# A nanobody against an XRE family transcriptional regulator

The target is an XRE family transcriptional regulator from Enterobacterales: MLKSSEVKLAKIIADLAIFLEFTSEELLDPDAAVEAMEQVAAELQLLDDEERSNLANIFIDLSNEYEGDKSEYVRDLPESLGLI

The starting nanobody, numbered sequentially along its chain: EVQLQASGGGFVQPGGSLRLSCAASGATSSSGHMGWFRQAPGKEREFVSAIFVDNSGYHYYADSVKGRFTISRDNSKNTVYLQMNSLRAEDTATYYCAWLSRTRGGRSYSYWGQGTQVTVSS

Predicted structure:
Amino acid sequence: MLKSSEVKLAKIIADLAIFLEFTSEELLDPDAAVEAMEQVAAELQLLDDEERSNLANIFIDLSNEYEGDKSEYVRDLPESLGLI
Amino acid sequence: EVQLQASGGGFVQPGGSLRLSCAASGATSSSGHMGWFRQAPGKEREFVSAIFVDNSGYHYYADSVKGRFTISRDNSKNTVYLQMNSLRAEDTATYYCAWLSRTRGGRSYSYWGQGTQVTVSS
């Protein structure tokens, strides 16, 4: 059973991940972006199997709130973050 | 292809204010940032501020302008503004707006407008 706060936190994670992935290197060092994402993934991988599955489903549902490459990127987040 | 037109520069006394505008044309509603950079004579171009061009409104500033400058965006006109308050002599520069984009997986590119001169002097 998913709580409203879990969906809001997942949205925040997705929006930060989009910033890290789609921000020009004029503004953001790509190596720093990769390091930040690796730390996020490591923390999320501490979740148990049910928690991972629930979060993966939230990202897939949230992907419909985005367009184009961003939507596809959010749909792929469960795999990219090691949740599945 | 994106074309950018910057305006709003001028001459102002220290402590004064100016508002710069940057209008984008030719852009489809793609992802990325619009931002402001500046270059004083004899110095390298430096970052001032940028804002996401999506609905998030996420934005950020160089440390040297935090608390004095405010970036904002008019979604309906694809126009970005830089409100510059408490201006100092060190803010004197040509200010350039830019459209800054990155594709998924790694290629960044940018489009640059003509500069607008800001001069802060007694």

All structures and binding changes here are computed predictions, not laboratory measurements.

## CDR3 and the target's acidic residues

Does glycine in place of the binder's Arg102 raise binding? It doesn't; predicted binding falls. In the parent, the best design so far, this CDR3 arginine forms a salt bridge with target Glu25, hydrogen-bonds to the Glu21 backbone and rests against Phe22 and Thr23. Glycine has no side chain to offer, and the variant cannot be placed reliably.

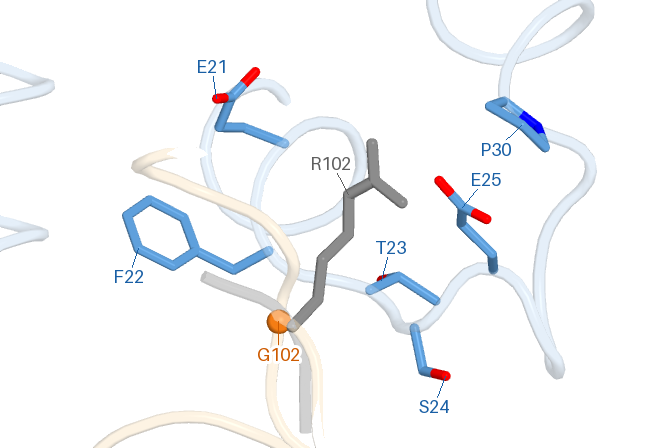
Glycine (orange) in place of Arg102 (gray), with target residues including Glu21, Phe22 and Glu25 in blue. Dashes in these pictures mark polar contacts in a single prediction; the text follows the consensus of the predictions, so the two can differ.

Would you estimate that alanine in place of Arg102 strengthens, weakens or preserves binding? Weakens, by this prediction. The pose is again uncertain. Alanine is less flexible than glycine, so the likelier problem in both variants is losing arginine's reach and charge.

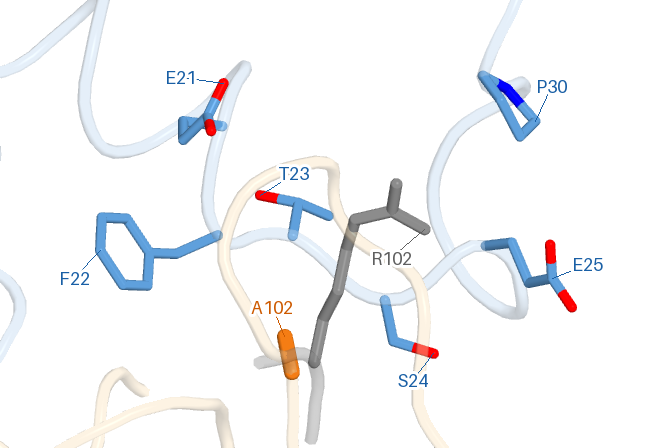
Alanine in place of Arg102, near target Phe22, Thr23 and Glu25.

Which way does binding move with tyrosine in place of His33, serine in place of Arg104 and tyrosine in place of Ser108? Downward, as modelled. The parent's His33 meets target Thr23 and Leu27, its Arg104 pairs with target Asp76, and its Ser108 hydrogen-bonds to the target's Glu25 backbone. With no dependable pose, the blame cannot be divided.

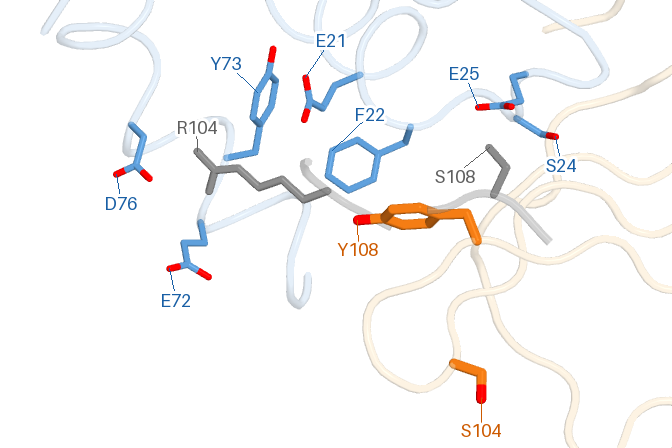
Tyrosine in place of Ser108 and serine in place of Arg104, laid onto the parent's pose, with target Glu25, Tyr73 and Asp76.

Do threonine in place of Phe52 and aspartate in place of Ser108 weaken binding? No, they are predicted to strengthen it, and this variant becomes the parent. In CDR2, Thr52 gives up phenylalanine's contact with target Phe19. Asp108 keeps the bond to the target's Glu25 backbone and adds a hydrogen bond to Ser24. That may outweigh having two negative charges close together, though neither mutation is tested alone.

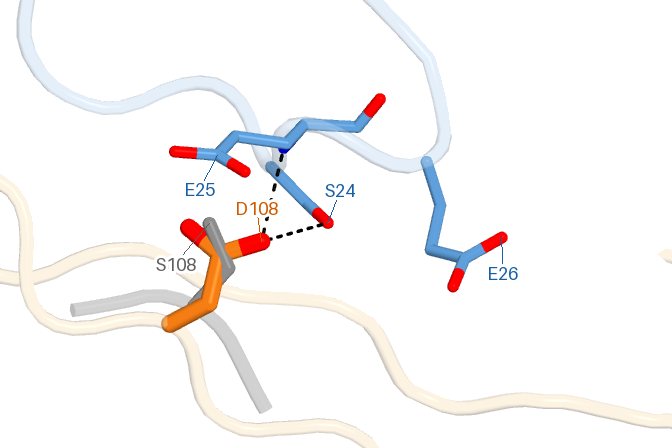
Aspartate in place of Ser108, beside target Ser24, Glu25 and Glu26.

## CDR1 and CDR3 around target Phe22

Do phenylalanine in place of His33, serine in place of Thr103 and arginine in place of Gly106 compromise binding relative to the parent? Yes, predicted binding drops sharply. No reliable pose emerges. The parent's Thr103 and Gly106 only graze the target, whereas His33 sits against target Thr23 and Leu27, making its replacement a plausible but unproven cause.

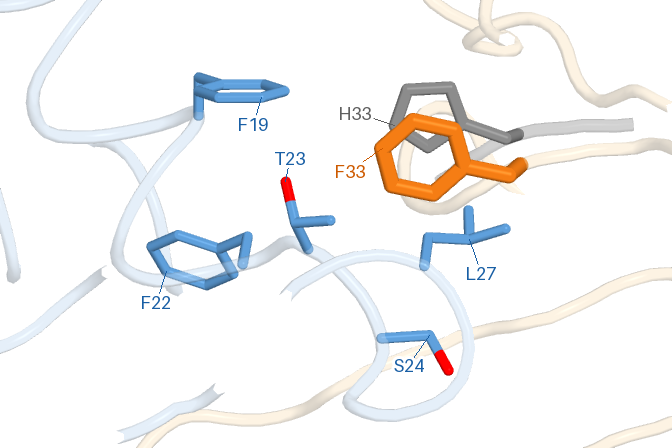
Phenylalanine in place of His33, near target Thr23 and Leu27.

What is the outcome of phenylalanine in place of both Ser31 and Leu100, with glycine in place of Ser101? A predicted improvement, and all three carry forward. Where Ser31 merely brushes target Lys70, Phe31 lies against Ile18, Phe22, Asp69 and Lys70. Phe100 keeps leucine's contacts with target Glu26 and Leu27 and adds Ser24, while position 101 stays marginal. The rings probably cover the surface more fully, but the credit belongs to the set.

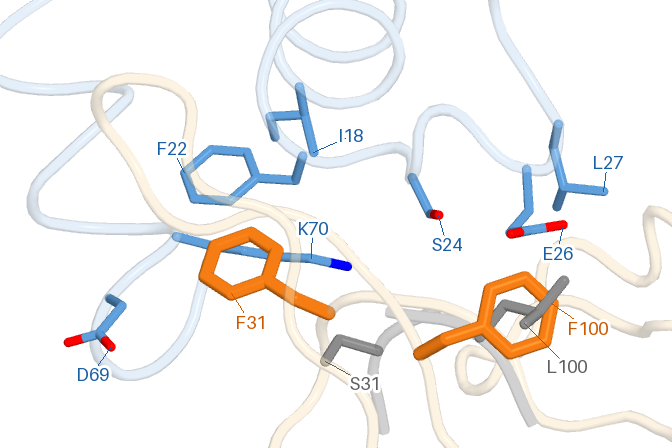
Phenylalanine in place of Leu100 and Ser31, with target Ile18, Phe22, Leu27 and Lys70.

Do asparagine in place of Arg102 and lysine in place of Asp108 raise binding? They don't; computed binding is far lower. Lysine might seem a better neighbor for target Glu25, but it cannot accept hydrogen bonds as aspartate does, and asparagine offers target Phe22 and Thr23 less surface than arginine. The uncertain pose leaves both explanations open.

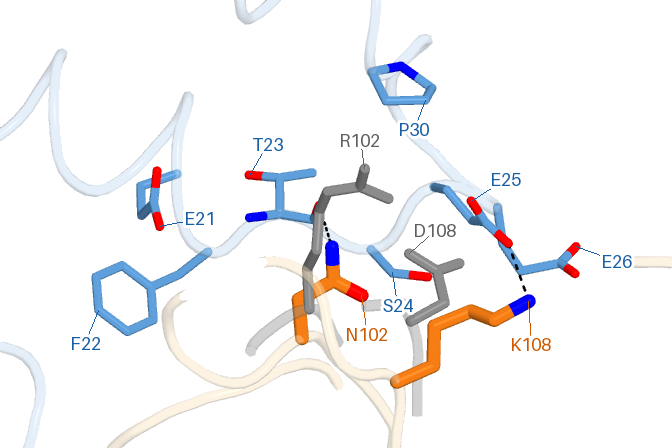
Asparagine in place of Arg102 and lysine in place of Asp108, with target Phe22, Ser24 and Glu25.

What is your estimate for tyrosine in place of Ser30, phenylalanine in place of Gly32 and lysine in place of Arg102: stronger, weaker or unchanged? Much weaker, by this prediction. Lys102 keeps arginine's contacts and pairs with target Glu25, and Phe32 reaches target Ile18, Phe22, Thr23 and Lys70. However, position 30 trades target Lys70 for Glu67, and binder Asp54 loses its salt bridge to Lys70. Added bulk in CDR1 may disturb the surrounding fit.

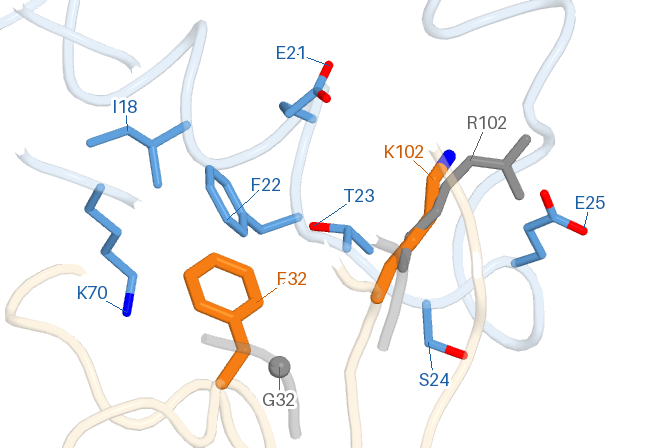
Lysine in place of Arg102 and phenylalanine in place of Gly32, with target Ile18, Phe22 and Glu25.

Where does binding go with serine in place of both Phe31 and Asp108? Steeply downward, the prediction says. These reversions remove the ring beside target Ile18 and Phe22 and the carboxylate beside Ser24, and the pose becomes doubtful. At least one of those groups appears to matter.

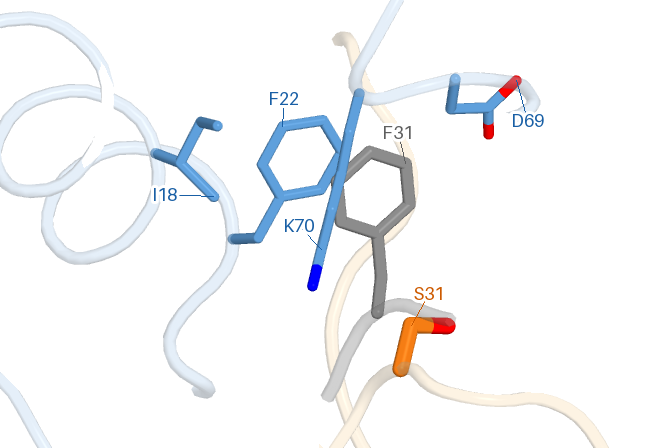
Serine in place of Phe31, near target Ile18, Phe22 and Lys70.

Does tyrosine in place of His33, on its own, weaken binding? Yes, the predicted loss is large. The variant finds no convincing placement. The space beside target Thr23 and Leu27 may suit only histidine's smaller, polar ring, which also fits the earlier losses involving tyrosine or phenylalanine here.

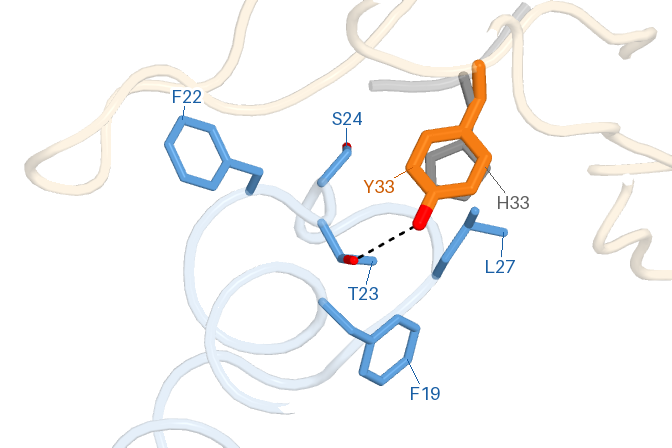
Tyrosine in place of His33, near target Phe19, Thr23 and Leu27.

Do leucine in place of Phe31 and valine in place of Thr103 compromise binding? No, predicted binding roughly matches the parent's, and the parent stays. Leu31 misses target Ile18 but still meets Phe22, Asp69 and Lys70, while Val103 remains peripheral. Hydrophobic bulk may therefore matter more than aromaticity at position 31.

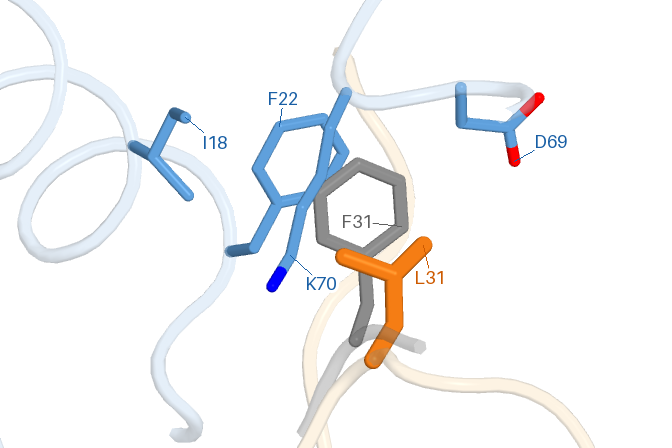
Leucine in place of Phe31, with target Ile18, Phe22, Asp69 and Lys70.

## CDR3 along the target's helices and loop

What comes of serine in place of Arg104? A large reduction in predicted binding. The arginine stretches along target Phe22 and Tyr73 and forms a salt bridge with Asp76. Short, neutral serine presumably supplies neither the packing nor the charge, and no trustworthy pose results.

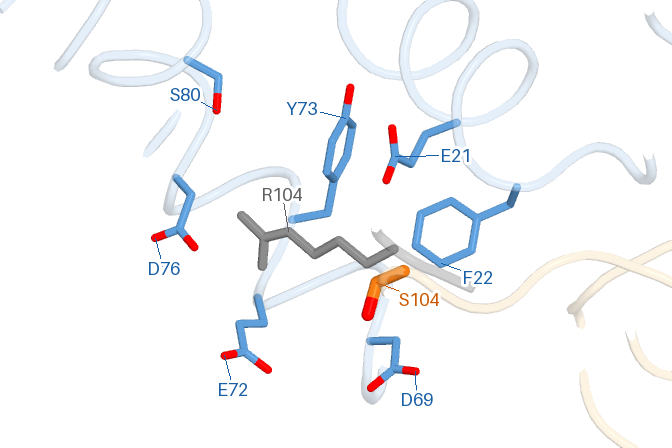
Serine in place of Arg104, near target Phe22, Tyr73 and Asp76.

Can tyrosine in place of both Phe31 and Arg102, with alanine in place of Asp108, raise binding? No; modelled binding falls a long way. Alanine cannot reproduce aspartate's hydrogen bond to target Ser24, and the arginine beside Phe22 is gone again. The placement is too uncertain to judge Tyr31.

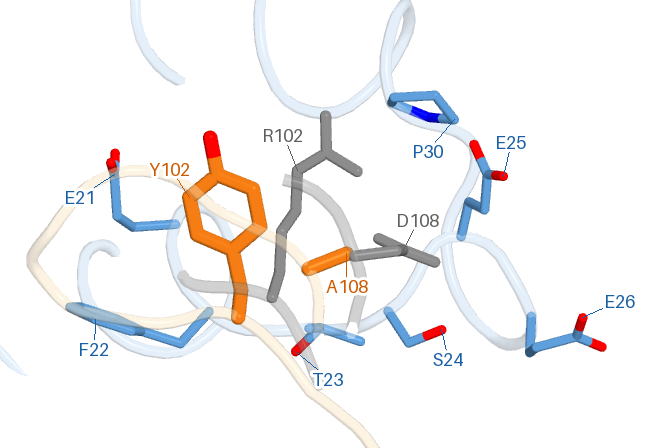
Tyrosine in place of Arg102 and alanine in place of Asp108, laid onto the parent's pose, with target Phe22, Ser24 and Glu25.

Would you expect arginine in place of Ser30 and serine in place of Thr103 to strengthen, weaken or preserve binding? Weaken it greatly, by this estimate. Ser30 touches target Lys70 and bonds to it through the binder backbone, whereas Arg30 makes no lasting contact. Ser103 stays marginal. Repulsion between Arg30 and target Lys70 is conceivable, but both variants containing Ser103 fare badly, so the contacts do not settle the cause.

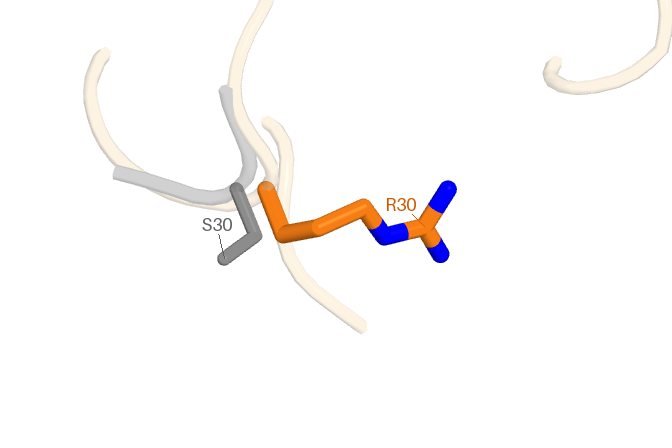
Arginine in place of Ser30, with the parent laid onto the variant's pose and no target residue near enough to draw.

Which direction does binding take with serine in place of Arg104 and tyrosine in place of Asp108? Far downward, as computed. The parent's partners for target Asp76 and Ser24 are both replaced, and the pose is unresolved. Ser104 alone already brings a large predicted loss, so this says little about tyrosine.

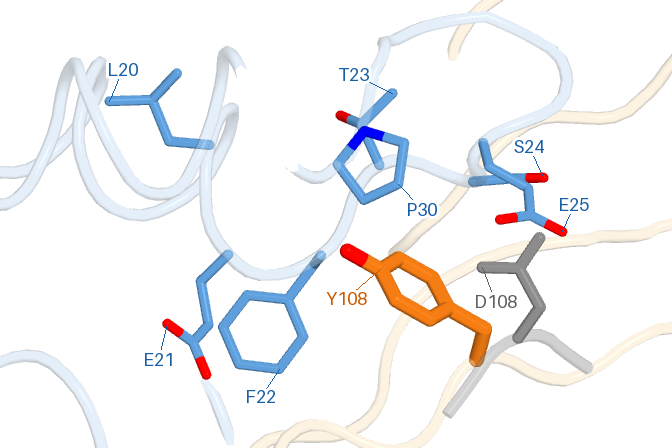
Tyrosine in place of Asp108, laid onto the parent's pose, with target Ser24 and Glu25.

## CDR1 between target Phe22 and Lys70

Does alanine in place of Gly32 weaken binding? No, it is predicted to strengthen it, and this variant becomes the parent. Glycine hardly reaches target Phe22, and alanine has no consistent contact either. Instead, binder Phe31 leaves target Asp69 and Lys70 and gains Phe19, while binder Phe47 gains target Glu26. The methyl group may act indirectly, by restricting the loop's shape.

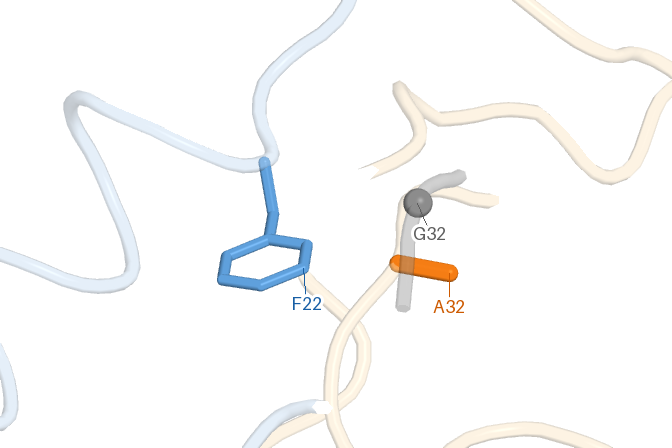
Alanine in place of Gly32, near target Phe22.

Does glycine in place of Ser30 compromise binding relative to this parent? No, predicted binding is about level, and the mutation is not kept. Ser30 now only skims target Lys70, so glycine, which makes no stable contact, apparently has little to lose.

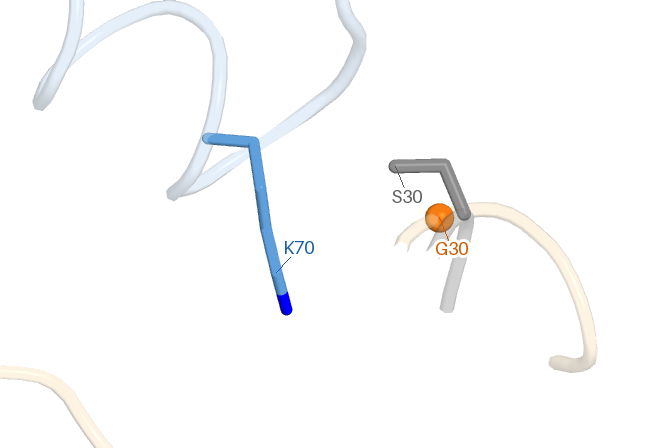
Glycine in place of Ser30, near target Lys70.

## The whole interface

The best design carries Phe31, Ala32, Thr52, Phe100, Gly101 and Asp108: EVQLQASGGGFVQPGGSLRLSCAASGATSSFAHMGWFRQAPGKEREFVSAITVDNSGYHYYADSVKGRFTISRDNSKNTVYLQMNSLRAEDTATYYCAWFGRTRGGRDYSYWGQGTQVTVSS

It is predicted to bind far better than the starting nanobody, with moderate confidence in the modelled interface.

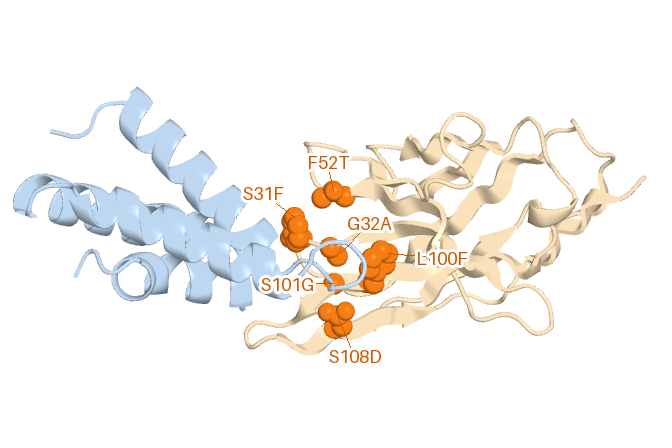
The final complex, with the target pale blue, the binder pale orange and side chains that differ from the start as orange spheres.

So what does this target want? The predictions favor arginine at binder positions 102 and 104, each lying against target Phe22 and pairing with an acid, Glu25 and Asp76 respectively. They favor histidine at 33, against target Thr23 and Leu27, and a small alanine at 32. From combined mutations, they also support a sizeable hydrophobic side chain at 31, phenylalanine at 100 and a hydrogen-bonding aspartate at 108. The binder's framework aromatics Phe37, Phe47 and Tyr60 complete the cover over target Glu26 and Leu27.

The predictions argue against shortening either arginine or enlarging the ring at 33 and, less directly, against bulky residues at 30 and 32. Nor do they reward choosing by charge alone: the favored residue at 108 is an acid sitting beside the target's own Glu25.